# Shaping a minibinder against a Rieske domain

The binder covers a surface made mostly of loops, with some adjoining strand, on a Rieske domain-containing protein from Chloroflexota. Histidines, prolines and a phenylalanine lie there among charged side chains.

Target sequence: MSEYRRVAKTEDIEPGEMKFVREQGTAILLVNVDGNIYALSDFCTHSRCYLHEGKLKGKTLTCRCHFAEFDVTTGGVLGPPAKRSLVTYPVKVEGKHILVAI

The minibinder has 72 residues and meets this surface with two helices.

Starting design: GYEGLTLRELIAAYGRLYPKFARLVFAWKRIRDDPNYRSPGAKRAALAMLARRINAIHERMMRISDLIREKQ

In silico complex, binder last:
């Protein structure tokens, strides 16, 4: 059963920025792409590195360790060495609060 | 395989694979981003071949990385 929980405020993450949060023991990466907030697992499936240490360009997140690339809006793989999509979490914005269901 | 190697030998093996791996990943990205690469069929074939090589080396690197972690 997933319940929405407040994890951040919209003012905490400017467009083009990422923010790491931990909620209920889960490492979550929040990403702002052109004003839209997405939530993904912060753990890279292919290099065991943390994704918040990588680079975001547009909707493309590049992992620091092995250069795996992901579309943050879907969690989808954009090429080798990545083979598995990132776990994503439902997000909604209520007022100035960002809520994530885990 | 790698299971019989010492920690130092495992680190060296990873270090030899990493530059090859990186060169292949960047070659793949260059071809992907090249709008004028030969023909669409040739582009698809080159990307598929490079992806197979990248994935094979990556699997070896991950096996070595796992063994390094076990010996630490």

All structures here are predicted, and every verdict on binding is computed from them rather than measured. Each candidate edits the working design, meaning the best design so far, and is compared with it.

## Val25Tyr

What happens when a tyrosine replaces Val25 in the binder's first helix?

Result: Val25Tyr is predicted to weaken binding and is dropped. The valine only grazes the target's Phe67 and Pro81, whereas tyrosine rests against Phe67 and hydrogen-bonds to Glu69. The binder's Phe21 also reaches Phe67. However, binder Lys29 loses its hydrogen bond to the Phe67 backbone and its packing against Glu69, and binder Ile54 leaves Pro81. The larger ring seems to win its contacts at its neighbours' expense.

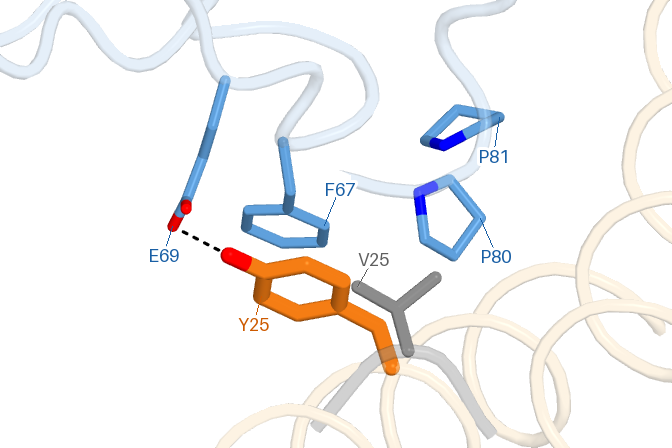
Val25Tyr, with the old side chain in gray, the new one in orange and target residues Phe67, Glu69, Pro80 and Pro81 in blue. Only one of the repeated predictions is pictured each time, with dashes for its possible hydrogen bonds; the text counts only contacts that most of the models share.

## Lys29Ile

How does the design fare with isoleucine in place of the binder's Lys29?

Result: The modelled interface deteriorates sharply with Lys29Ile, so lysine stays. From the first helix, it hydrogen-bonds to the backbone of target Phe67, lies against Glu69 and forms a salt bridge with it. A short, uncharged isoleucine can supply neither polar interaction, which may be why this candidate cannot be placed reliably on the target.

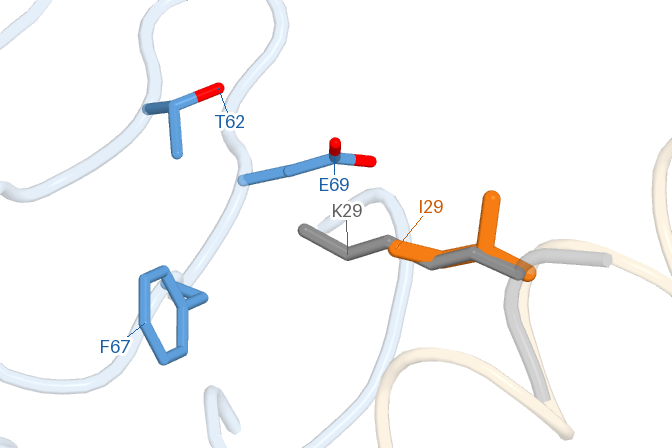
Lys29Ile with target residues Thr62, Phe67 and Glu69.

## Arg69Lys

What follows from exchanging Arg69, in the binder's second helix, for lysine?

Result: Arg69Lys is predicted to be harmless but brings no clear gain, and arginine is retained. Either side chain puts a positive charge near the target's Arg48, so any repulsion presumably persists.

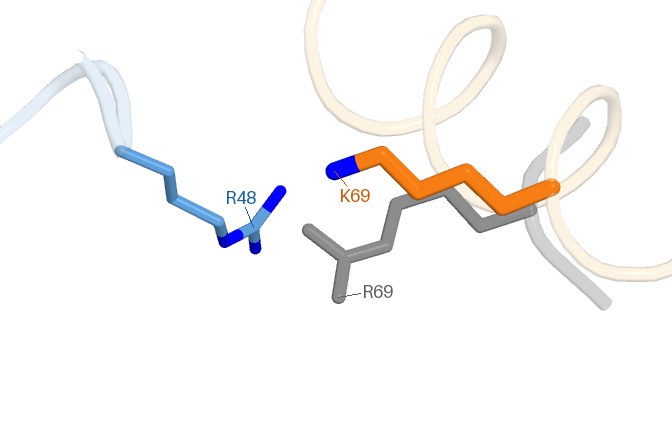
Arg69Lys with the target's Arg48.

## Tyr18Phe

What is the effect of removing the hydroxyl from Tyr18 in the binder's first helix?

Result: Tyr18Phe comes out about level in the prediction, leaving the working design unchanged. The hydrogen bond to the backbone of target Cys65 disappears, while the ring still sits against Phe67. That bond appears to add little here.

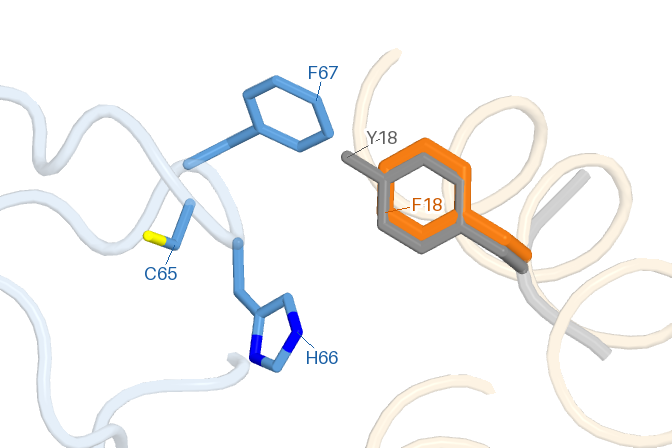
Tyr18Phe with target residues Cys65, His66 and Phe67.

## Asn55Phe

How does phenylalanine compare with Asn55 in the binder's second helix?

Result: Asn55Phe is predicted to strengthen binding and enters the working design. Asparagine lies against the target's Lys83 alone, while phenylalanine also covers Pro80 and Pro81. Proline rings make good nonpolar partners for an aromatic face, and this packing probably outweighs the loss of the salt bridge between binder Glu59 and target Lys83.

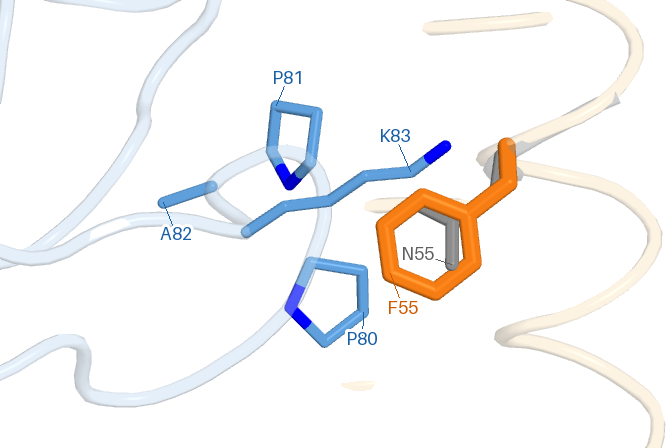
Asn55Phe with target residues Pro80, Pro81, Ala82 and Lys83.

## Ala22Glu

What does glutamate do in place of Ala22 in the binder's first helix?

Result: Ala22Glu comes out behind in the prediction and is set aside. Alanine hardly reaches the target's Phe67, and glutamate makes fuller contact. A carboxylate is costly to shield from water, though, and a nonpolar ring likely offers little compensation.

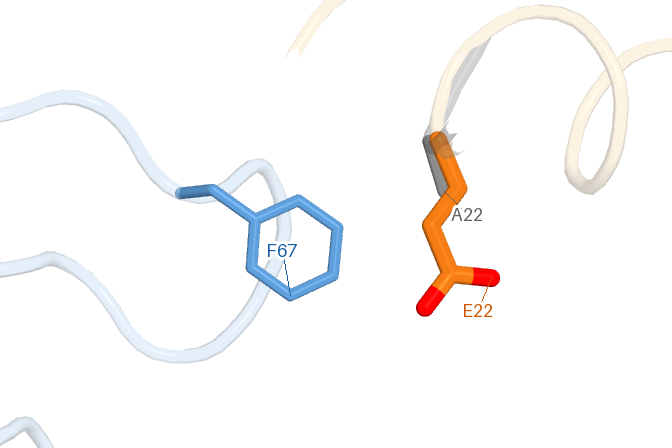
Ala22Glu with the target's Phe67.

## Tyr18Asn

How does the interface respond when the binder's Tyr18 becomes asparagine?

Result: Tyr18Asn is predicted to be severely damaging, and tyrosine remains. Where tyrosine touches target Phe67 and bonds to the Cys65 backbone, the asparagine candidate yields no dependable arrangement to inspect. Since phenylalanine is tolerated here, the aromatic ring seems to matter more than the polar group.

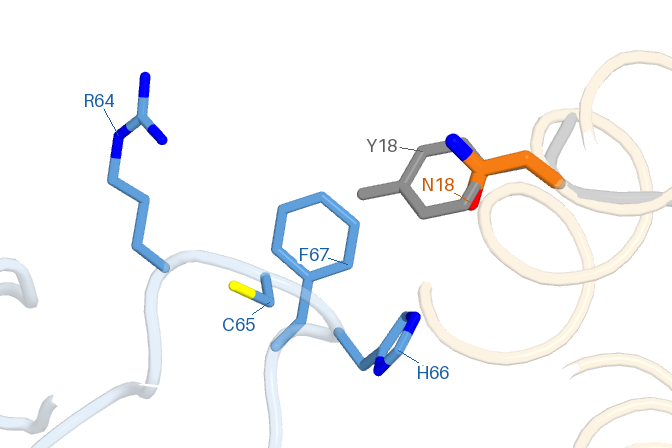
Tyr18Asn with target residues Arg64, Cys65, His66 and Phe67.

## Ala22Thr

What comes of putting threonine at the binder's position 22?

Result: Ala22Thr is predicted to be tolerated, without a clear benefit, and is not adopted. Threonine meets the target's Phe67 more fully than alanine does, but binder Tyr18 loses contact with that same ring. The gain and loss may cancel.

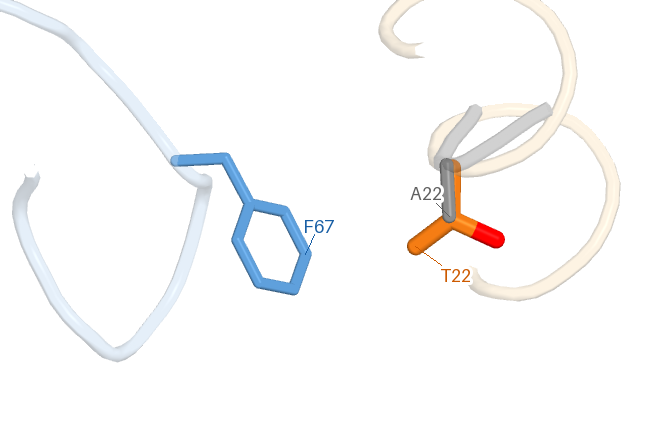
Ala22Thr with the target's Phe67.

## Arg32Gln

What happens if Arg32, in the binder's first helix, becomes glutamine?

Result: Arg32Gln is predicted to be harmful and is discarded. Arginine forms a salt bridge with the target's Glu69, whereas the shorter, neutral glutamine finds no lasting contact. Polarity alone appears insufficient.

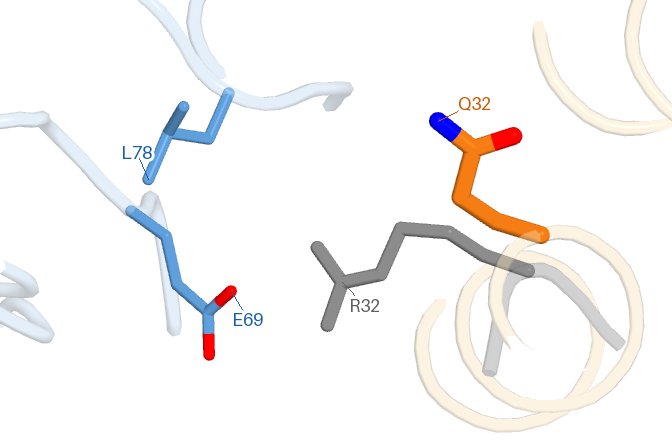
Arg32Gln with target residues Glu69 and Leu78.

## Arg32Met

How does methionine fare at the same binder position?

Result: With Arg32Met the modelled interface also deteriorates, so arginine is kept. Methionine is long and flexible, but it gives up the salt bridge to target Glu69 and settles against nothing else on the target. Together, the two replacements point to the value of the positive charge.

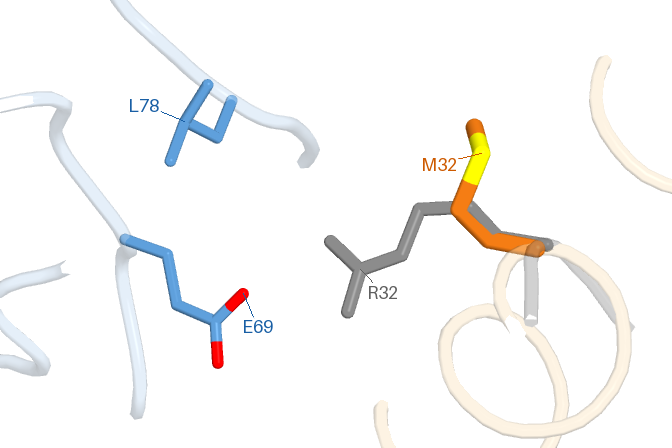
Arg32Met with target residues Glu69 and Leu78.

## Phe21Trp

What is the effect of enlarging Phe21, in the binder's first helix, to tryptophan?

Result: Phe21Trp is predicted to weaken binding greatly and is rejected. Phenylalanine lies against the target's His66 and Pro81, but with tryptophan the binder's placement becomes uncertain. The bigger ring may simply not fit.

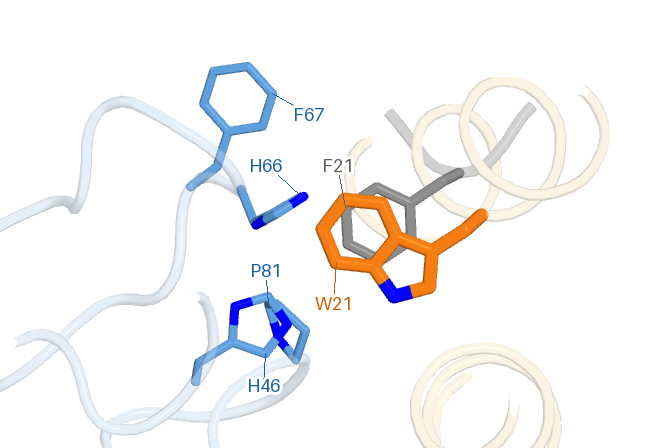
Phe21Trp with target residues His46, His66, Phe67 and Pro81.

## Phe21Ala

And what is the effect of shrinking the binder's Phe21 to alanine?

Result: Phe21Ala comes out ahead in the prediction and is carried forward alongside Asn55Phe. Alanine gives up the contacts with target His66 and Pro81, and its neighbours rearrange. Binder Tyr18 shifts its packing from Phe67 to His66, and binder Ala22 now rests on Phe67. Meanwhile, target His66 loses a hydrogen bond from binder His58 and contact with binder Met61.

The contacts alone do not explain the gain. Relief of crowding is one possibility, and it would agree with the tryptophan result.

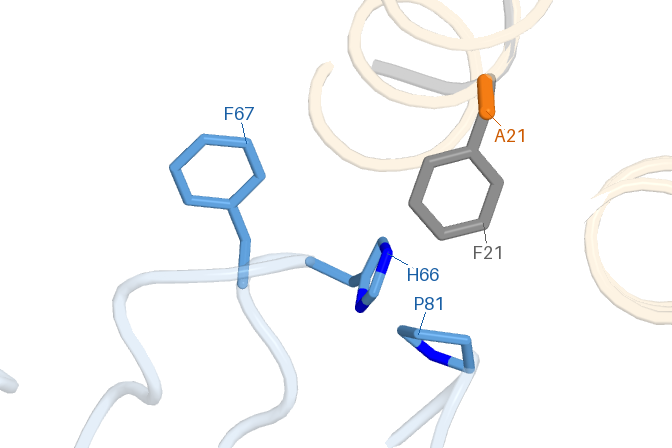
Phe21Ala with target residues His66, Phe67 and Pro81.

## Tyr14Glu

How does glutamate compare with Tyr14 in the binder's first helix?

Result: Tyr14Glu is predicted to be damaging, so tyrosine stays. Its hydrogen bond to the target's His66 is lost, and glutamate, perhaps too short to reach, makes no stable contact of its own. New packing between binder Met62 and target Ser47 apparently does not make up the difference.

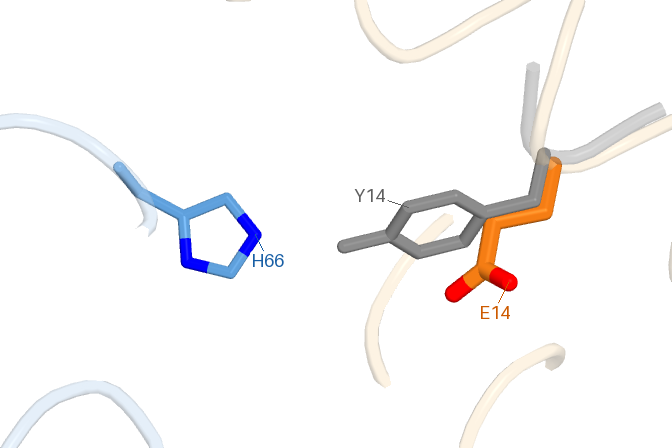
Tyr14Glu with the target's His66.

## Phe55Arg

What happens when arginine takes the place of the binder's Phe55?

Result: Phe55Arg falls far behind in the prediction, and phenylalanine is retained. Arginine keeps contact with target Lys83 but lets go of Pro80 and Pro81, while binder Ala22 loses its packing against Phe67. Uncovering the prolines and placing a positive charge beside a lysine are both plausible costs.

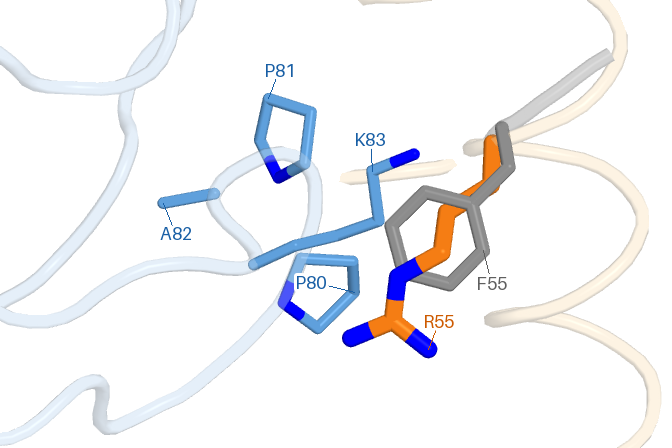
Phe55Arg with target residues Pro80, Pro81, Ala82 and Lys83.

## Ala22Thr beside Ala21

What does threonine do at binder position 22 now that position 21 holds alanine?

Result: This time Ala22Thr is predicted to be advantageous, and it joins the working design. Both alanine and threonine touch the target's Phe67, and binder Met62 gains contact with target Ser47. The earlier threonine candidate differs only in having Phe21, so the value of this edit depends on its neighbour. Perhaps, with binder Tyr18 already moved to His66, threonine can meet Phe67 without displacing anything.

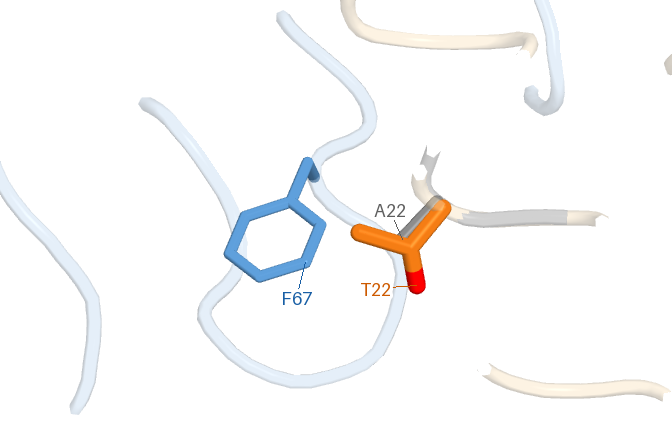
Ala22Thr with the target's Phe67.

## Thr22Leu

How does the design respond to leucine in place of the binder's Thr22?

Result: The modelled interface deteriorates with Thr22Leu, so threonine stays. Both residues lie against the target's Phe67, and the contacts do not account for the difference. Leucine may be too bulky, which could also apply to glutamate here.

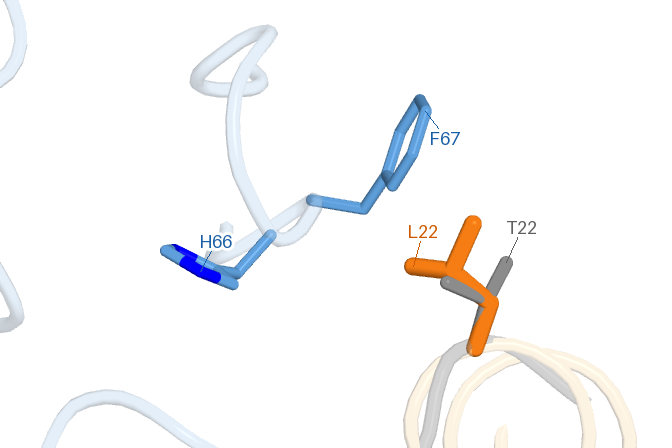
Thr22Leu with target residues His66 and Phe67.

## The final design

The best design overall combines Phe21Ala, Ala22Thr and Asn55Phe. It comes out far ahead of the starting design in the prediction, and its interface is modelled with confidence.

Final sequence: GYEGLTLRELIAAYGRLYPKATRLVFAWKRIRDDPNYRSPGAKRAALAMLARRIFAIHERMMRISDLIREKQ

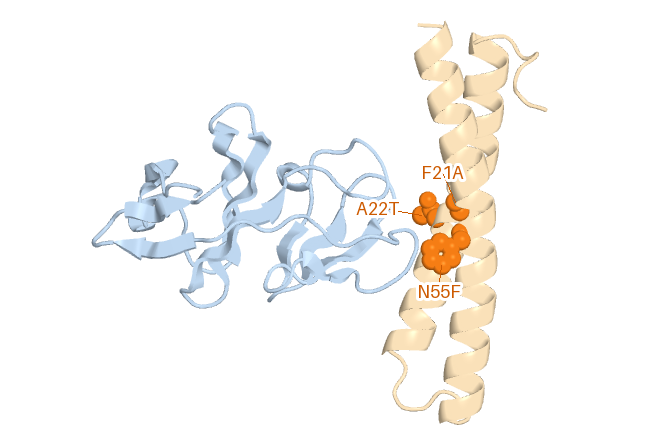
The whole final complex, with the target in pale blue, the binder in pale orange and the side chains that differ from the start as orange spheres.

## What this target wants from a binder

The predictions favor long, positively charged side chains at binder positions 29 and 32, facing the target's Glu69. They also favor an aromatic ring at position 55 over target Pro80 and Pro81. Binder Trp28 and Ile54 help cover that loop, though no edit tests them.

Around the target's Cys65, His66 and Phe67, the preferred binder has a hydrogen-bonding tyrosine at 14, an aromatic ring at 18 and a small residue at 21, with threonine at 22 once 21 is alanine. Also untested are binder Phe26, which rests on Phe67, and binder His58 and Met62, which meet target His46 and His66.

The predictions argue against bulky rings at binder positions 21 and 25, glutamate at 14 or 22, leucine at 22 and arginine at 55. They likewise disfavor giving up the ring at 18 or the charge at 29 or 32. They favor a new contact when its chemistry suits the target and it is worth more than the contacts it displaces.